Target, an amidase domain-containing protein from Agaricomycetes: MNIHTPSSSPPKLYKFHEPAPHFVQKSILDEEPAWVVDIALQALQDSGIEPAEWGALLYRRMGVPITIKDYFYLIPDDNITAASDILTSLGLPLSKPSRLHMLSEGDMAAKGIHHRISRSTLPSSVSHIVLYPLSFSTVLPSELERRPPLHISSSYRCPTIMVPRRTATYASLIRMMSRYSQHCATRTLLSSDLSELVGYDLLSLEGGYVDPEDSAEWERLDIDGRIQRAVALVRQWSWEEEWREGEQWIGDALAWIVEGTADIANLPCAP

Starting design, a 78-residue minibinder: MMTFAEFVRQIKSDPPPEWAEFFLNVLDKGVGILGKIFGVDLNEEDLAELRAILEENKDKLKELAKEYKEKKEKKKKK

The predicted pose of the binder on its target:
Amino acid sequence: MNIHTPSSSPPKLYKFHEPAPHFVQKSILDEEPAWVVDIALQALQDSGIEPAEWGALLYRRMGVPITIKDYFYLIPDDNITAASDILTSLGLPLSKPSRLHMLSEGDMAAKGIHHRISRSTLPSSVSHIVLYPLSFSTVLPSELERRPPLHISSSYRCPTIMVPRRTATYASLIRMMSRYSQHCATRTLLSSDLSELVGYDLLSLEGGYVDPEDSAEWERLDIDGRIQRAVALVRQWSWEEEWREGEQWIGDALAWIVEGTADIANLPCAP
Amino acid sequence: MMTFAEFVRQIKSDPPPEWAEFFLNVLDKGVGILGKIFGVDLNEEDLAELRAILEENKDKLKELAKEYKEKKEKKKKK
């Protein structure tokens, strides 16, 4: 893996009066997206801003086999404008969510400040850092823990990053779902994310999915045993007081979802 | 009935294999029908983005569709 400094020094051109027309100075956007993120995170942390991993990064850490295209970070509310200004000063342009993103992703698109980290703007190849206010996630600072970052293995620029605890991640999704009406785009995405985590993280399903009509596959994978162990784990979290005061119901709801006796769709919603 | 948000999410994640043929048919017949199906006003820029998302996931969808057909044939032989 090649490590590259955030501002590659252009060659000194003291004797160049008329540089070749096709010669272009390197920009940060010429780096691979993961390296751009690495430079950006260093700049944020050097300024005293503490990003926390969120979204696909967090789910991948929890075992969801998702390809990282956009890099999502939670930023303390007081710091989010400063964080965005730092990214702009690094040469990472602001990028408004497209109309399609707004239609299909709701507040997951609307509440994020998007900075492009790729040279390409084409939908199939564009990549972003997306900053969210920490309050949007409902995660408290006390629910974050310091871990090695996921954007690059063994980052020299960013040796640690904040990461929501596993239990706080489940609680965040369930709390956020309660703030949205039953069929809106935001709730649909939150529900889908929770379903993926139940399958991959709690049930440890290699494919994340087992055909409901395939009783032989259910028996082969010992789904009943996986359910029993996952419920035991969720109840252990409740016993260990991992949920906030007054939120024991989150543990109950999660256990029932794992058992299949409650549907994620039936979790509380906004009127 | 699947919402538009669910449709877009399923393309980008791990859709159930039985839906893979539907997604491939949308790509083949053109994404323009999605507005009518979901009751959503999609402009040309939206449609170009949707096509790009489907193309990006096309090989995955083909594998899921093949997997579903093979499973269906095994069930029929029982």

The site was largely helical. From binder helix 1, F4 lay against target L100, V8 against S104, A5 against S104, A185 and T188, and E6 against T188. Binder R9 touched target L189, hydrogen-bonded to S192 and formed a salt bridge with D193, while binder K12 paired with target E105. In a binder loop, V40 met target L103 and D41 made a backbone hydrogen bond to target R99. From binder helix 4, D46 paired with R99, L50 rested on L100, and E49 reached target S98, L100 and P123.

Every structure and binding outcome described here was computed, and none was measured. Each design made one swap in the incumbent, the best binder up to that point.

In the model, D14R appeared to leave the binder no better or worse at binding the target. The loop aspartate had no stable partner, and arginine only grazed target E196, Y200, G207 and Y209, probably too lightly to matter. D14 stayed.

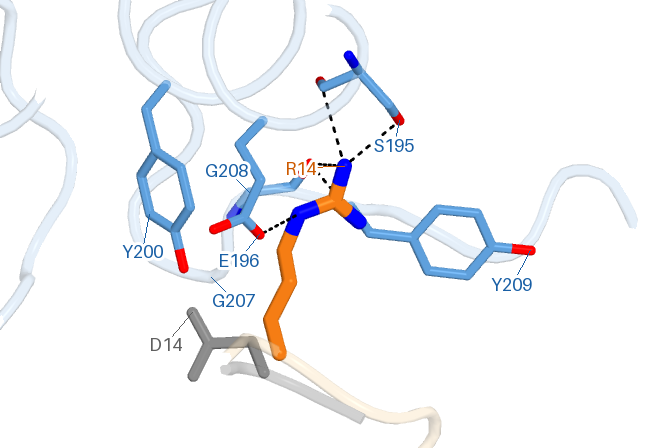
D14R, with the old side chain in gray, the new one in orange, and target residues including E196, Y200, G207 and Y209 in blue. Here and below, any dashes link polar atoms that lie close in one sampled model; only those that persist from model to model count as bonds in the text.

Carrying K12V, the predicted complex appeared far less stable than the incumbent. The helix 1 lysine had formed a salt bridge with target E105, which a short, uncharged valine cannot do. That loss was a plausible cause, although the variant could not be placed reliably on the target. K12 was retained.

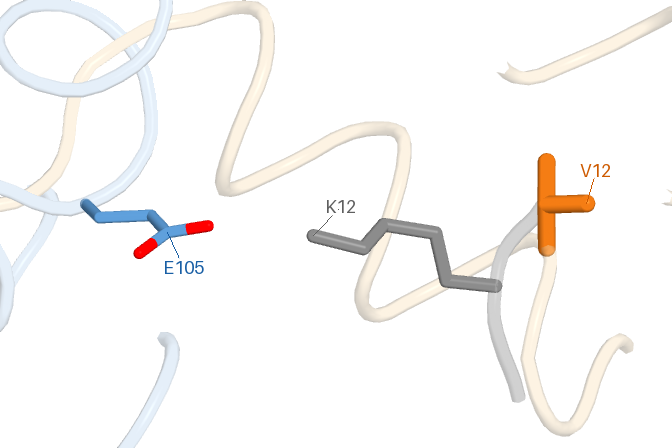
K12V near target E105, with the variant laid onto the earlier design's pose.

With D46W in place, the binder was predicted to bind much more loosely. The helix 4 aspartate had paired with target R99, and tryptophan replaced its charge with a bulky ring. No trustworthy pose emerged, so the effects of charge and size could not be separated. The swap was dropped.

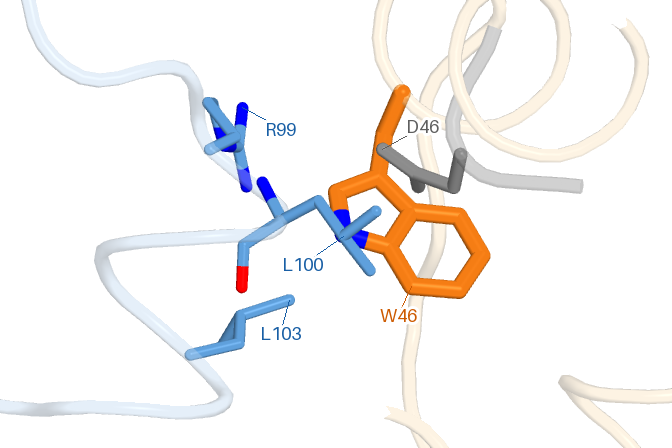
D46W with target R99, L100 and L103.

S13Q appeared beneficial to predicted binding. The loop serine had made no lasting contact, whereas glutamine lay against target I66 and hydrogen-bonded to the backbone of target T67. Its extra length presumably brought a polar group within reach of that target loop, outweighing the loss of the bond from binder R9 to target S192. This design became the incumbent.

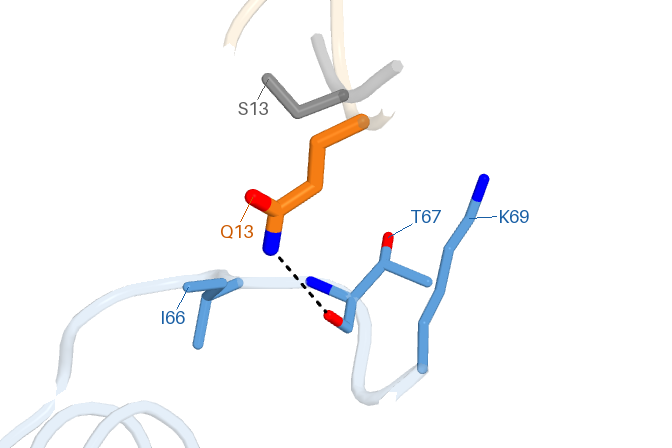
S13Q with target I66, T67 and K69, the old binder laid onto the new pose.

K12R left the modelled binder about as good at binding as before. In the new incumbent's pose, K12 made a backbone hydrogen bond to target K69; arginine instead sat with its positive charge near that lysine. The like charges carried no evident net cost, and the contrast with valine suggested that a long, basic side chain suited the position. The incumbent kept lysine.

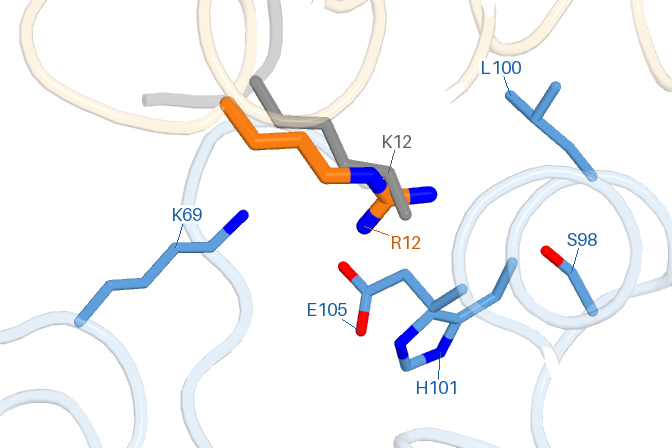
K12R among target K69, S98, L100, H101 and E105.

With Q13E, the computed complex appeared less stable than the incumbent. Glutamate kept neither the contact with target I66 nor the bond to the target T67 backbone. It matches glutamine in length but is charged and lacks the amide's hydrogen-bond donor, so reach alone was apparently not enough. Q13 stayed.

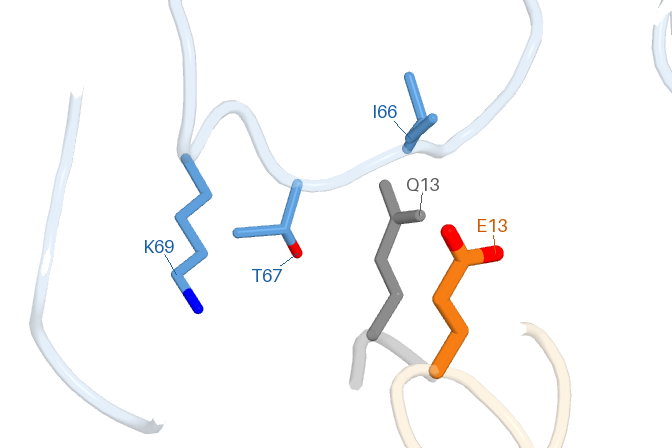
Q13E beside target I66, T67 and K69.

Once D14T was made, the binder was expected to hold the target more loosely. In the incumbent, D14 now hydrogen-bonded to target T67; threonine bonded to target E196 and Y200 instead. Binder Q13 gained bonds to target S192 and D193, and binder A5 touched S104. Meanwhile, binder D46 lost its bond to the target L100 backbone and binder E56 left target S124. Such scattered changes suggested a shifted, less favorable seating, and the swap was set aside.

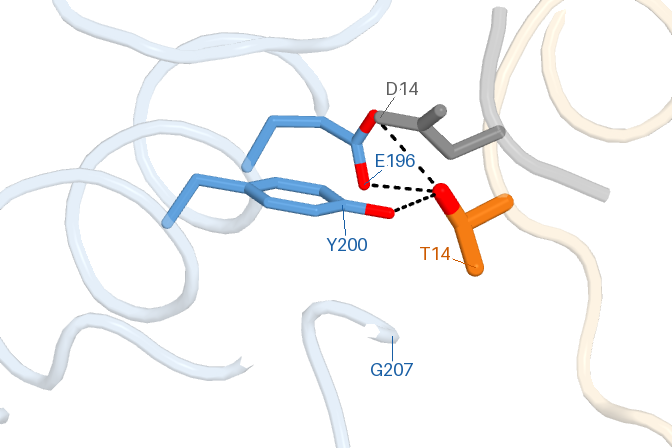
D14T with target E196, Y200 and G207, the old binder laid onto the new pose.

A5I appeared detrimental to modelled binding. The helix 1 alanine already fitted against target A185, T188 and L189. Isoleucine added S104, and binder R9 regained its bond to S192, but binder E6 came away from T188. The larger, branched side chain may have wedged apart closely fitting helices. A5 was retained.

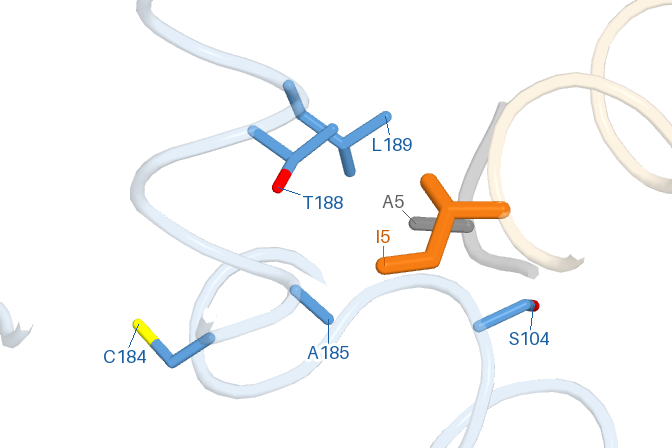
A5I against target S104, A185, T188 and L189.

In the model, V8I appeared to leave the binder far worse at binding. Both side chains met target S104 from helix 1. Binder F4 gained contact with target L103 and binder A5 with S104, while binder D46 lost its bond to the L100 backbone. There may have been little room for another carbon, but the contacts did not explain so large a drop. V8 stayed.

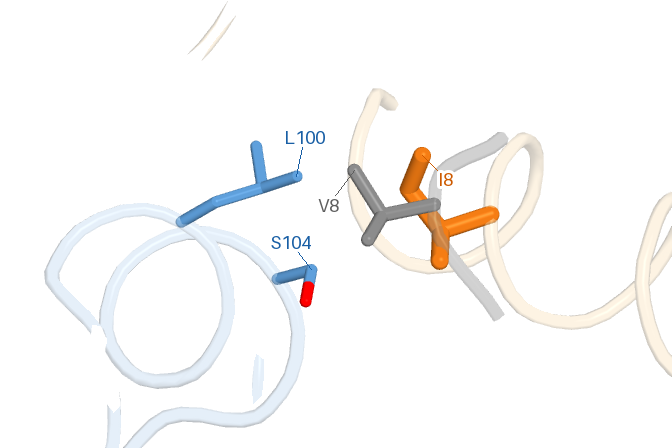
V8I beside target L100 and S104.

Carrying L50I, the predicted complex appeared more stable than the incumbent. This helix 4 position rested on target L100 before and after, and binder V8 now reached L100 as well. Isoleucine has leucine's volume but branches nearer the backbone, which may have let the binder helices close more snugly around the target leucine. S13Q/L50I became the incumbent.

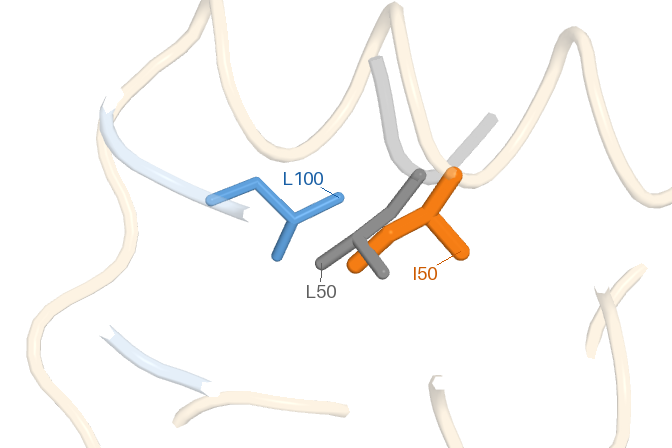
L50I against target L100.

With I50F in place, the binder was predicted to bind far more loosely. Phenylalanine still touched target L100, but binder V8 no longer did. Binder Q13 and D14 also lost their bonds to the target T67 backbone, although Q13 picked up contact with target I66. The ring was probably too large, disturbing the fit well beyond its own position. I50 was kept.

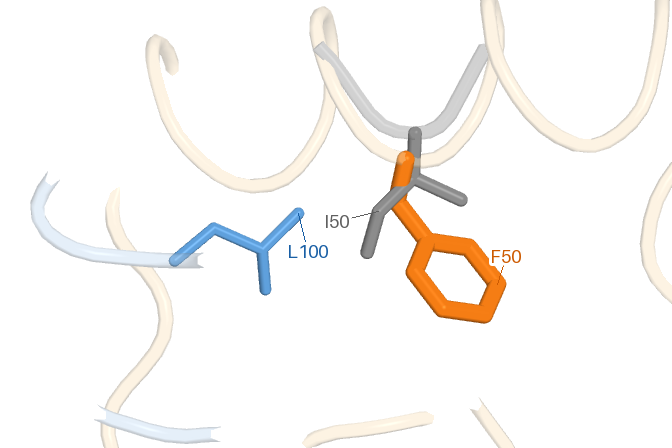
I50F against target L100.

T3Q appeared inconsequential for computed binding. Threonine and glutamine both leaned on target T188 from the loop preceding helix 1, and the longer side chain found no new partner. The incumbent stood.

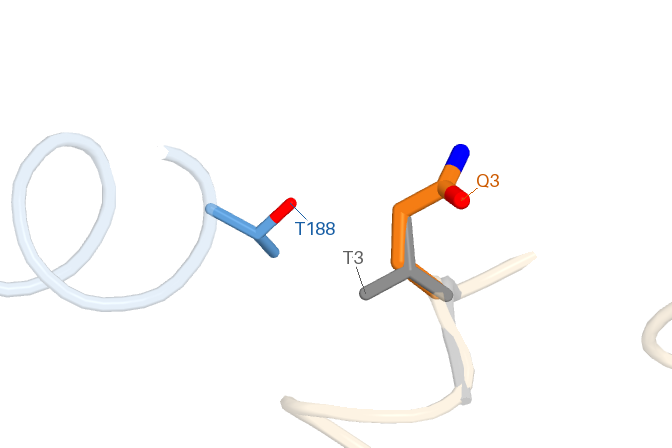
T3Q beside target T188.

D14V left the modelled binder worse at binding the target. Aspartate had hydrogen-bonded to both the backbone and the side chain of target T67. Valine, whose side chain cannot make such bonds, found no stable contact, and neighboring binder Q13 lost its own bond to T67. The swap was not kept.

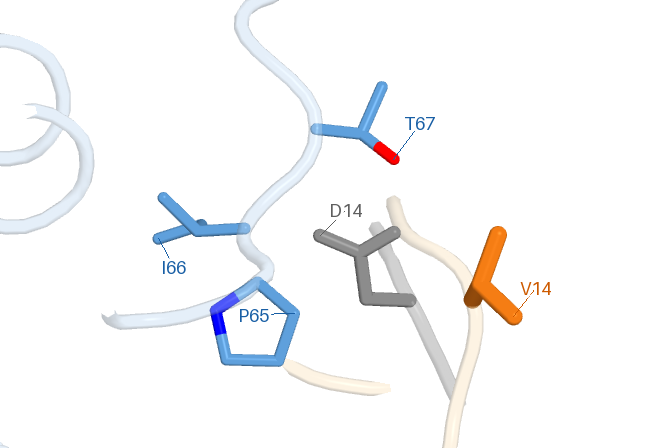
D14V near target P65, I66 and T67.

With D14F, the predicted complex appeared far less stable than the incumbent. Binder positions 13 and 14 again lost their bonds to target T67, and the ring found nothing to settle against. The contacts did not show why it fared worse than valine. Aspartate seemed to matter once it engaged T67, which would explain why D14R had been harmless in the starting design. D14 stayed.

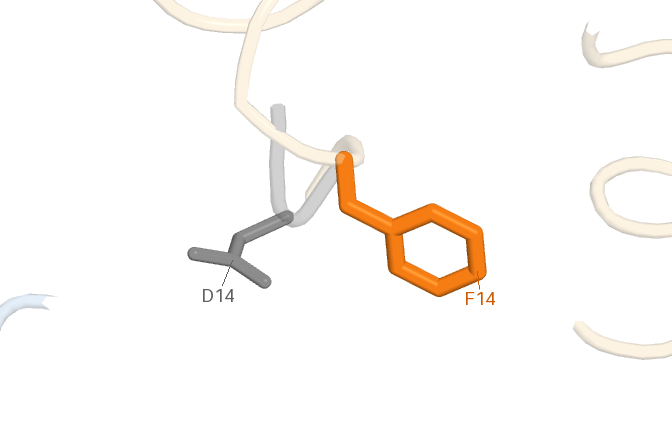
D14F, with the old binder laid onto the new pose and no target residue close enough to be drawn.

Once D41Y was made, the binder was expected to bind more loosely. This loop position kept its backbone hydrogen bond to target R99, and the tyrosine also lay against that arginine, but binder N43 lost its contact there. The ring may have displaced N43 while removing a helpful negative charge near R99. The swap was dropped.

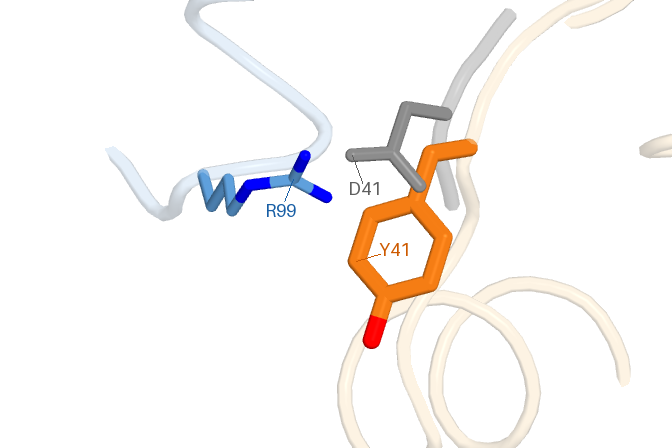
D41Y beside target R99.

The best design overall was S13Q/L50I, predicted to bind far better than the start, with a confidently modelled interface: MMTFAEFVRQIKQDPPPEWAEFFLNVLDKGVGILGKIFGVDLNEEDLAEIRAILEENKDKLKELAKEYKEKKEKKKKK

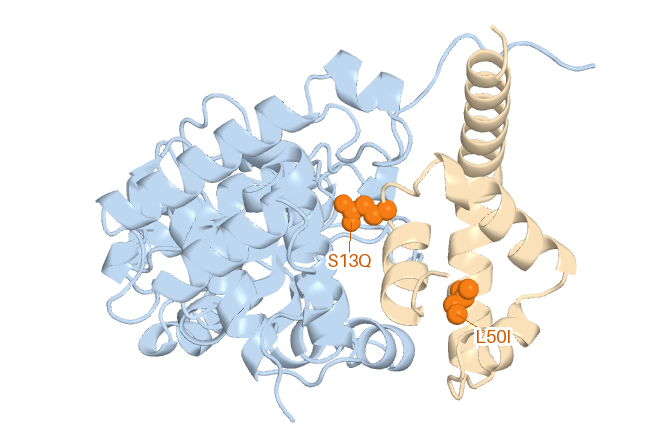
The whole final complex, with the target in pale blue, the binder in pale orange, and the S13Q and L50I side chains as orange spheres.

The predictions favored a closely fitted hydrophobic group of binder F4, V8 and I50 around target L100, with small A5 against target A185, T188 and L189. Shape mattered: isoleucine was preferred to leucine at position 50, and extra bulk at 5, 8 or 50 was unfavorable even when it brought new contacts.

Around that group, the favored design matched the target's charges, pairing binder R9 with D193, K12 with E105, D46 with R99 and K75 with D214, though R9 and K75 were never varied. Binder E49, I53 and E56, also unvaried, lined the target loop at P123 and S124. The target loop at T67 was best served by hydrogen bonds from glutamine at binder position 13 and aspartate at 14. The models tolerated glutamine at 3 and arginine at 12, but argued against glutamate at 13, threonine at 14, and hydrophobic or aromatic replacements for the charged residues at 12, 14, 41 and 46.